The target, a metallo-beta-lactamase domain-containing protein from Chthoniobacter: MSKSCADEFHQLRPDLFLWQAYEKAVKTDLTCCACRTEKGFVFVDPIPLRKDAEAELLAIAPPRAIILTSGNHERAAEDYRKRYSIPIYAHADAAAEFSLTPDHTVADGDTVLDEFTVLTIPGAAAGEIALHRGDAVHLGDALIHLPPYGFALLPDKYCTDPKEMRQALGKLLRIPFELLTFAHGLPIVAHARQRLAQLLA

The starting binder, a 116-residue nanobody: EVQLQASGGGLVQAGGSLRLSCAASRSLLGKFYTGWYRQAPGKQRELVASIDGRGKIDYPDSVKGRFAISRDNAENTVYLQMNSLKPEDTAVYYCNTYKGIEQQFWGQGTQVTVSS

Co-folded model of the target and the binder:
């Protein structure tokens, strides 16, 4: 009945905030972030945050929008949309997996909210995308950073096509970035592109 | 929201056959791993067949050559053909699937009883 709720957020950069909670039903961490833009926070794959922590976050900047990176990441998006009257963006194939209807669909190569470049990552989940903004890339399920395994590809049993996914992740090596966030696990805050190149070698 | 329906169990004599069905309310079973499991009273649940999103199939040695898993994407259904049934195959059979790492779905069990 109750969903996992994070007790606090952590500021990684002036414009990047993150929270995480352990989900007992599937024995894994659920991670999400909020990206501060000039027009407010863009939530990526949001999970619940304790009300007082959420109020602290939104005292910094207003909520602007929600982006969902995967057909698996409906999460708490509807709650945030209703509470703040902000739009949800997702890939059309991810939208087909939701009980909600996104306000906007996105496609490979799009610029979203004047801030994010969309890169599709087929082979993981339906409509999975990565988001490139500045020197950061925000991942869906394709990459995880969970103990005890560390930084790794999503295990094959969760993938629709693990070979295709691995090949698609190679697209990220052609763009510059230093930081990765994940839907499952703690971020890599420096040298993330080098770490990915080593993982895919 | 998503429900799995396992059916096709029943009473059968040793050496007989049964076909189990696992149907989803949405087009879920053609995209991700689906597993058939069984659990006899007092035993742990064990995998007896699996098919992943690419169509890769696996069986444990205890059923290999007797059981066959298949998938019909048009019907959103995964089947388990069970041949040459033995009394030790008596169990409640369950199907499951994942939707990524954070969502897992189980069907209600269907009883298979193999008489000696």
């Amino acid at each position: 009945m109750s969903k996992s709720c994070a007790d606090e957020f952590h500021q990684l950069r002036p414009d990047l905030f993150l929270w995480q909670a352990y989900e007992k039903a599937v024995k894994t961490d659920l991670t999400c972030c909020a990206c501060r833009t000039e027009k407010g926070f863009v939530f990526v794959d949001p999970i619940p945050l304790r009300k007082d922590a959420e109020a602290e976050l939104l005292a910094i900047a207003p909520p602007r929008a929600i982006i969902l990176t995967s057909g698996n990441h409906e999460r708490a998006a509807e709650d945030y949309r209703k509470r703040y009257s902000i739009p949800i963006y997702a890939h059309a194939d991810a939208a087909a997996e939701f009980s909600l209807t996104p306000d906007h669909t996105v496609a490979d190569g799009d610029t979203v909210l004047d801030e994010f470049t969309v890169l599709t990552i087929p082979g993981a989940a339906a409509g999975e995308i990565a988001l490139h903004r500045g020197d950061a890339v925000h991942l869906g399920d394709a990459l995880i950073h969970l103990p005890p395994y560390g930084f790794a590809l999503l295990p094959d049993k969760y993938c629709t096509d693990p070979k295709e996914m691995r090949q698609a992740l190679g697209k990220l090596l052609r763009i510059p970035f230093e930081l990765l966030t994940f839907a499952h696990g703690l971020p890599i805050v420096a040298h993330a592109r080098q770490r990915l190149a080593q993982l895919l070698a | 929201e998503v429900q799995l329906q396992a059916s096709g169990g029943g009473l059968v004599q040793a050496g007989g056959s049964l076909r189990l069905s696992c149907a989803a309310s949405r087009s879920l079973l053609g995209k991700f791993y689906t597993g058939w499991y069984r659990q006899a009273p007092g035993k742990q649940r064990e995998l007896v067949a699996s098919i992943d999103g690419r169509g890769k199939i696996d069986y444990p040695d205890s059923v290999k050559g007797r059981f066959a898993i298949s998938r019909d994407n048009a019907e959103n259904t995964v089947y388990l053909q069970m041949n040459s049934l033995k009394p030790e195959d008596t169990a409640v059979y369950y199907c499951n699937t994942y939707k990524g790492i954070e969502q897992q779905f189980w069907g209600q069990g269907t009883q298979v009883t193999v008489s000696s």

The site is built largely from target loops, which carry G71, N72, H73, R75, D141, L154 and H184. Target helices add E97, K157 and Y158, and T28 and L30 lie in strand structure. The binder's CDR3 supplies most of the starting interface, supported by CDR1 and CDR2. Numbering is sequential along each chain and follows no antibody scheme.

All structures and changes in binding are computed, and none is confirmed by measurement. Each variant is made from the best design so far, the working design, and replaces it only if predicted to bind better.

E102D shortens a CDR3 glutamate that lies against target L30 and H184, hydrogen-bonds to H73 and forms a salt bridge with R75, close to the like-charged D141. With it introduced, predicted affinity falls. The variant cannot be placed reliably, but since aspartate keeps the charge, reach probably matters here.

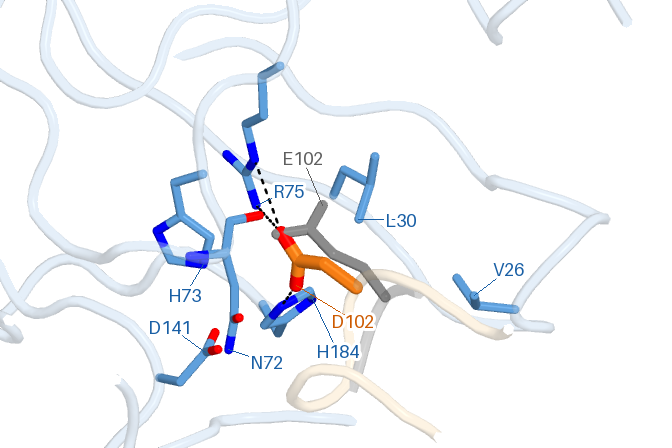
E102D, with the old side chain in gray, the new in orange, and target residues including H73, R75 and H184 in blue. Here and below, any dashes link polar atoms that lie close in one sampled model; the text goes by what most predictions agree on, which may be fewer bonds.

I101L+Q103I changes two CDR3 residues: I101 rests on target Y158 and H184, and Q103 hydrogen-bonds to the backbone of target N72. Against the working design, the predicted advantage goes to the variant, and both substitutions are carried forward. L101 adds target L154 to its partners, I103 lies against target N72, and binder Q104 gains a hydrogen bond to the backbone of target A25. The added contacts may outweigh those lost at target D161 and K157, though neither substitution can be credited alone.

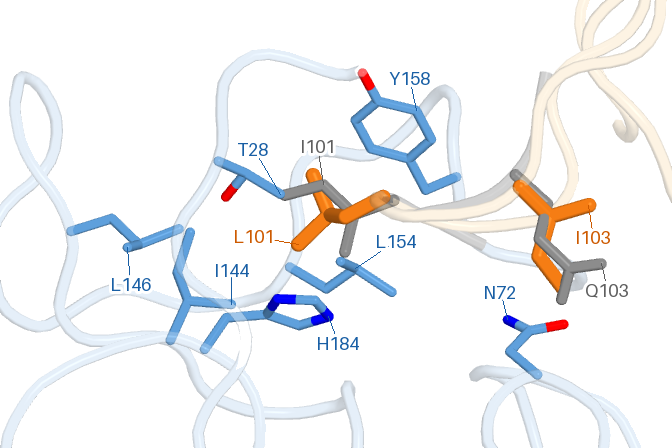
I101L+Q103I beside target N72, L154, Y158 and H184.

F32Y+L101F adds a hydroxyl to a CDR1 ring that grazes target E97, and enlarges the leucine seated on target L154, Y158 and H184. With this pair, the binder ends up binding worse in the prediction. No dependable structure emerges to show which substitution is responsible.

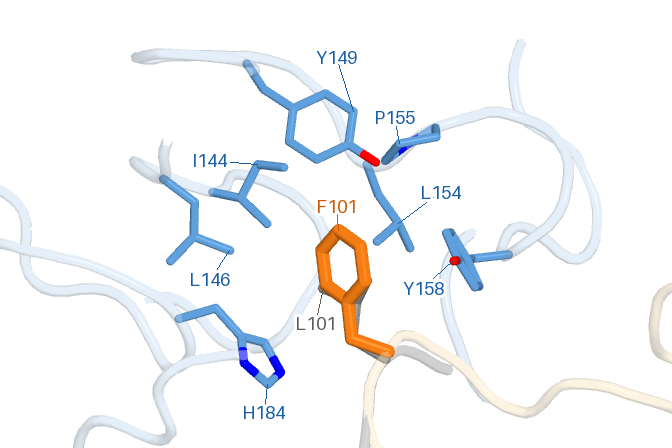
L101F among target L154, Y158 and H184.

G100I puts a branched side chain on a CDR3 glycine in faint contact with target N72, D141 and Y158. Once it is made, binding is expected to decrease sharply. The geometry is uncertain, but the loop may need glycine's small size or backbone freedom.

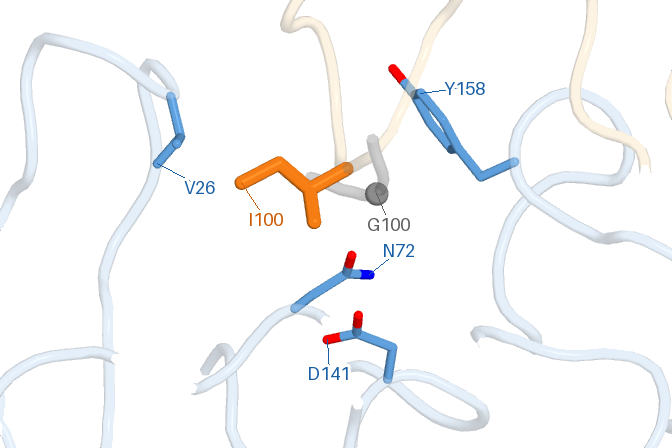
G100I near target N72, D141 and Y158.

L101S puts a small polar residue in place of the leucine touching target L154, Y158 and H184. The substitution greatly reduces predicted affinity and leaves the binder's position unsettled. Serine probably covers too little of this largely nonpolar patch.

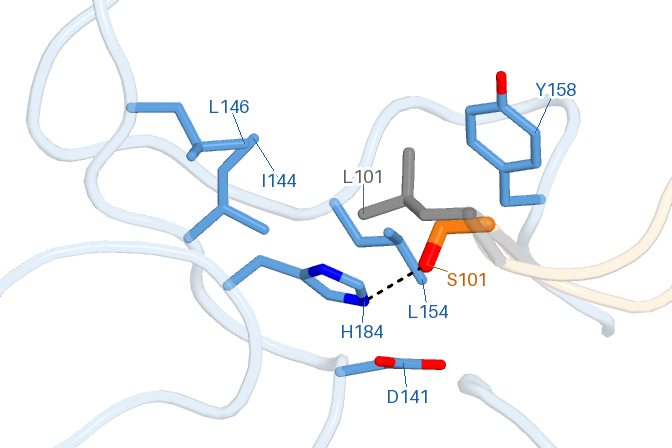
L101S with target I144, L154, Y158 and H184.

L101F, now alone, offers an aromatic ring to the same target patch. It likely makes the nanobody a far looser binder, with no trustworthy placement. Taken with serine, this suggests that the patch selects for shape as well as hydrophobicity.

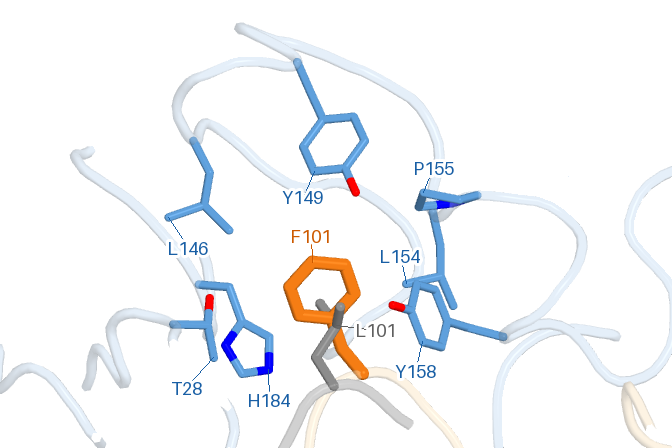
L101F near target T28, L154, Y158 and H184.

D52M+G100M places methionines at a CDR2 aspartate that skims target K157 and at the glycine beside target N72, D141 and Y158. With both introduced, computed affinity falls steeply and the complex is poorly defined. Crowding at position 100 would agree with G100I, although D52M may contribute.

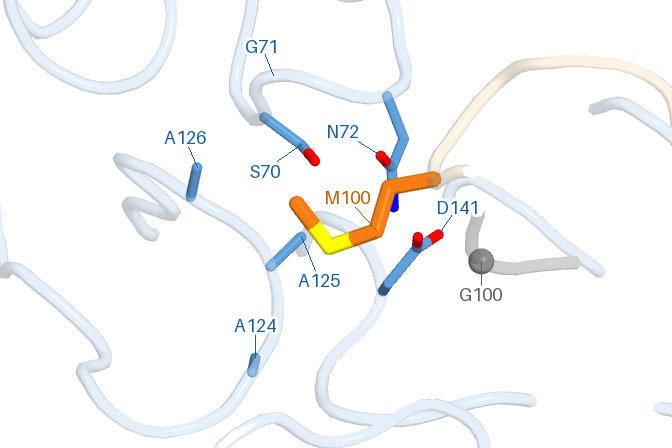
G100M, overlaid on the earlier design's pose, near target G71, N72 and D141.

Y33N replaces a CDR1 ring lying against target K157 with a small amide. Compared with the working design, the variant has the advantage in predicted binding and is kept. N33 hydrogen-bonds to the backbone of target K157, which may suit this spot better than ring packing. The contacts explain the gain only partly, since binder K99 loses its hold on target G71 and E97, and binder E102 its bond to target H73.

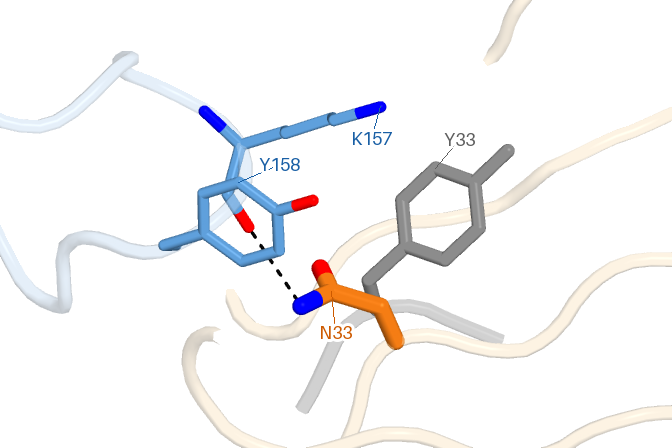
Y33N beside target K157 and Y158.

Y98V+E102F shrinks a CDR3 tyrosine resting on target Y158 and replaces the glutamate paired with target R75, which now also hydrogen-bonds to target H184. As for this pair, the binder is predicted to end up binding far worse. No clear binding mode appears; the missing carboxylate is a plausible cause, but its effect is not isolated.

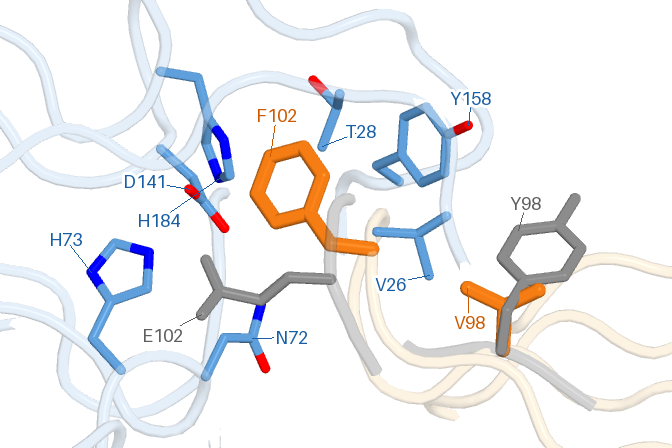
Y98V+E102F, overlaid on the earlier design's pose, with target H73, Y158 and H184.

R54T+E102P alters a CDR2 arginine lying on target T160 and P162, along with the same glutamate. Once both are in place, binding is expected to drop far below that of the working design. The model offers no firm arrangement. Proline cannot pair with target R75 and may distort CDR3, while threonine may give up the arginine's packing.

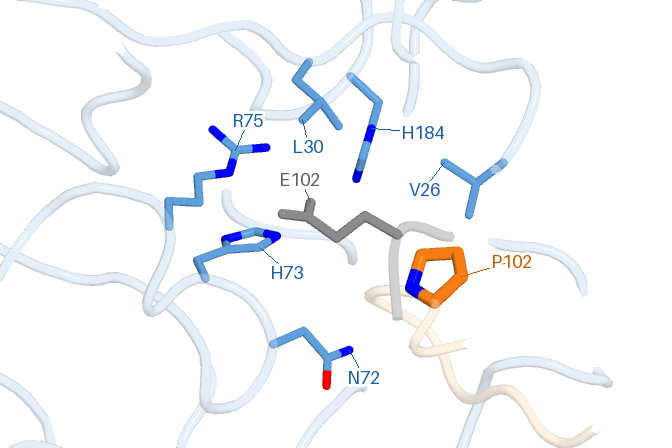
E102P, overlaid on the earlier design's pose, near target H73, R75 and H184.

Y98N+G100R removes the ring against target Y158 and puts a long cation at the glycine near target D141. The substitutions greatly reduce modelled affinity, and the fit is unresolved. A nearby opposite charge may be of little use if position 100 has no room, though Y98N could share the blame.

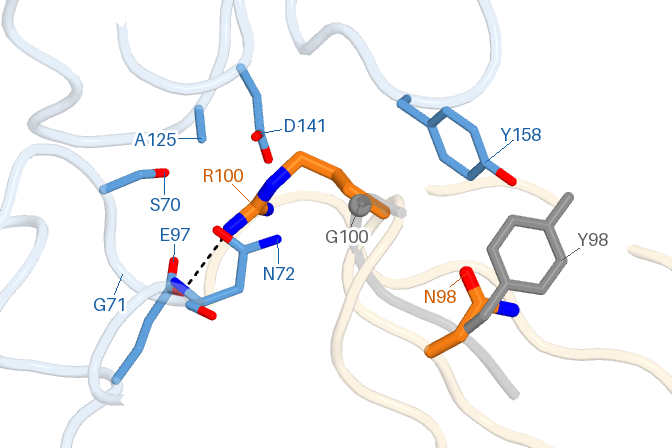
Y98N+G100R among target N72, E97, D141 and Y158.

Y98E exchanges that same ring on target Y158 for a carboxylate. It likely makes the nanobody a tighter binder, and it joins the working design. E98 still lies against target Y158 and now hydrogen-bonds to it, while binder K31 gains a salt bridge with target E97. Adding a polar bond while retaining packing plausibly accounts for the gain.

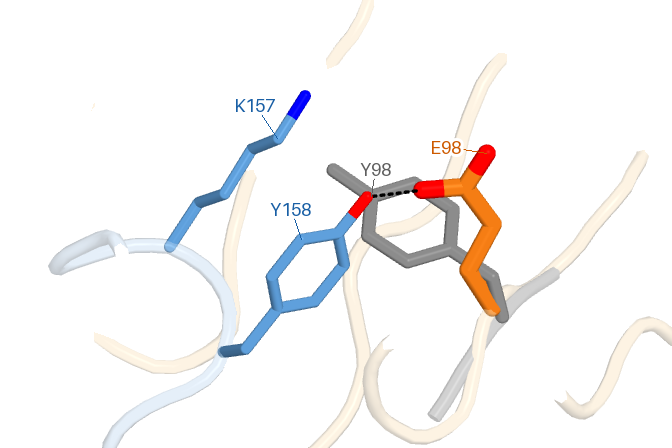
Y98E beside target K157 and Y158.

K31Y+E102V replaces two charged residues, the CDR1 lysine paired with target E97 and the glutamate paired with target R75. With these introduced, predicted affinity plunges and no convincing complex forms. Removing either salt bridge, or both, could be responsible.

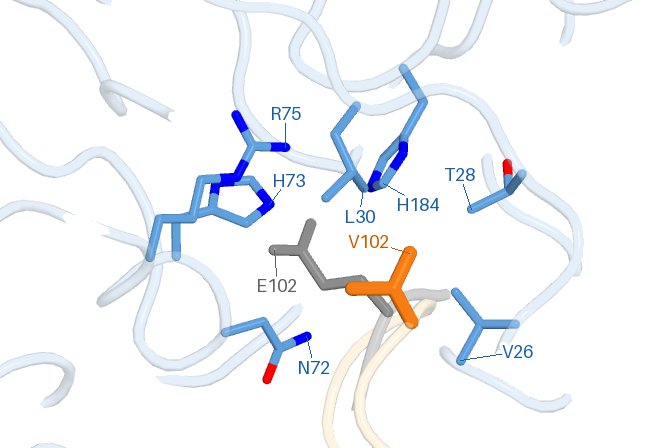
E102V, overlaid on the earlier design's pose, near target L30, R75 and H184.

K99R changes a CDR3 lysine that, in the current model, hydrogen-bonds to the backbone of target G71, touches N72 and forms a salt bridge with E97. Against the working design, predicted binding is about a tie, so lysine stays. Arginine preserves these contacts and adds a hydrogen bond to target N72, suggesting that either long cation serves.

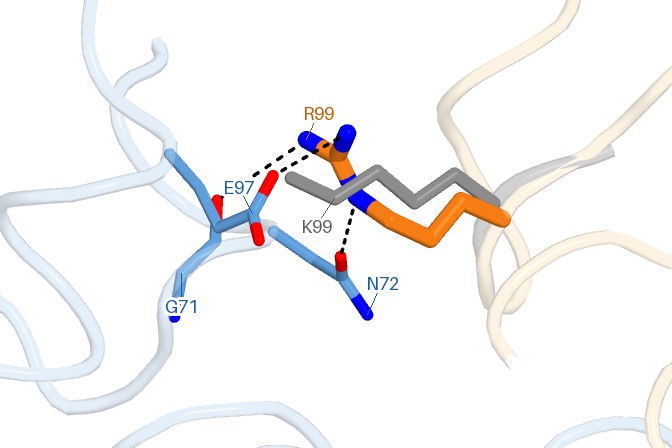
K99R with target G71, N72 and E97.

E102W+I103T puts a bulky ring at the glutamate facing target R75 and H184, and a smaller polar residue at the isoleucine on target N72. Here the binder ends up binding far worse in the calculation. Its contacts cannot be read reliably, but tryptophan seems ill suited to a position built on polar bonds.

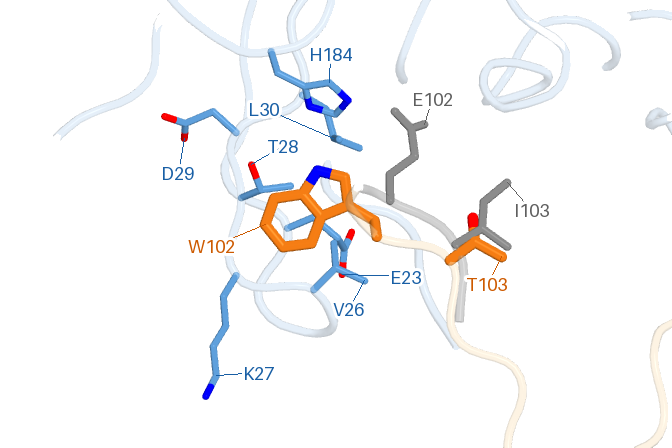
E102W+I103T, overlaid on the earlier design's pose, near target V26, T28, L30 and H184.

R26N+E102H replaces a CDR1 arginine bridging to target E97 and the glutamate bridging to target R75. Once this pair is introduced, binding is expected to weaken greatly. The binder's orientation is in doubt. Histidine, though polar, lacks the negative charge, and losing the arginine may add to the cost.

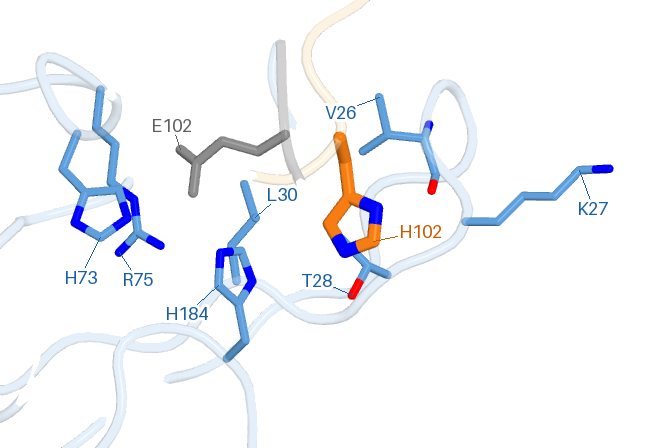
E102H, overlaid on the earlier design's pose, beside target H73, R75 and H184.

G30V+L101I changes a CDR1 glycine that shares a backbone-to-backbone hydrogen bond with target T160, and returns the leucine on target L154, Y158 and H184 to isoleucine. The substitutions enhance predicted affinity, and both are kept. I101 holds those partners and adds target T28, while V30 makes no lasting target contact. Binder E98 gains a salt bridge with target K157, and binder K99 trades packing for a hydrogen bond at target N72. CDR3 may be better seated, but the two effects cannot be separated.

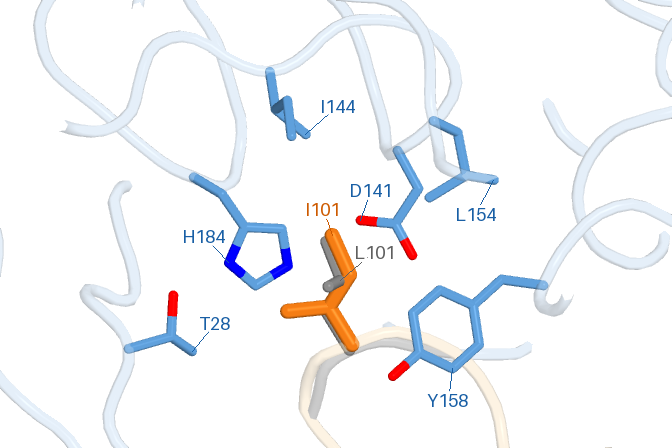
L101I among target T28, L154, Y158 and H184.

The best design overall, G30V+Y33N+Y98E+Q103I relative to the start, is predicted to bind far better than the starting nanobody, with a confidently modelled interface: EVQLQASGGGLVQAGGSLRLSCAASRSLLVKFNTGWYRQAPGKQRELVASIDGRGKIDYPDSVKGRFAISRDNAENTVYLQMNSLKPEDTAVYYCNTEKGIEIQFWGQGTQVTVSS

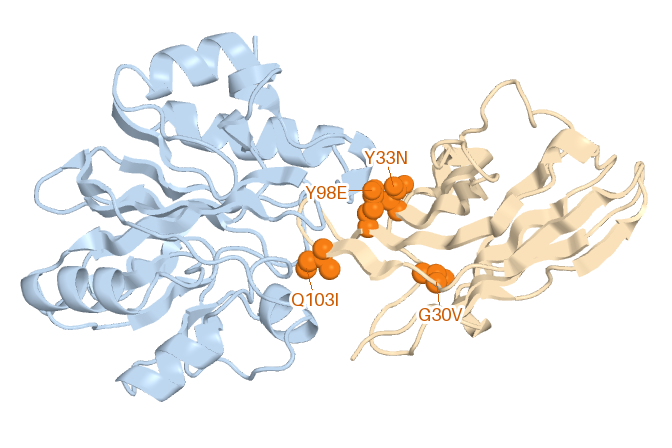
The whole final complex, with the target in pale blue, the binder in pale orange and side chains that differ from the start as orange spheres.

For this target, the predictions favor an interface carried by CDR3. Binder position 98 does well as a glutamate engaging target K157 and Y158, and position 99 as lysine or arginine facing target E97. Position 101 suits isoleucine or leucine against target L154, Y158 and H184. Position 102 favors a glutamate reaching target H73, R75 and H184, despite the nearby D141. In CDR1, asparagine is preferred to tyrosine at 33. Binder V30 and I103 belong to improved designs, but neither is tested alone.

The predictions argue against serine or phenylalanine at 101, a bulky replacement for glycine at 100, and shortening the glutamate at 102. Every variant that removes the charge at 102 is also predicted to bind far worse, although each carries a second substitution.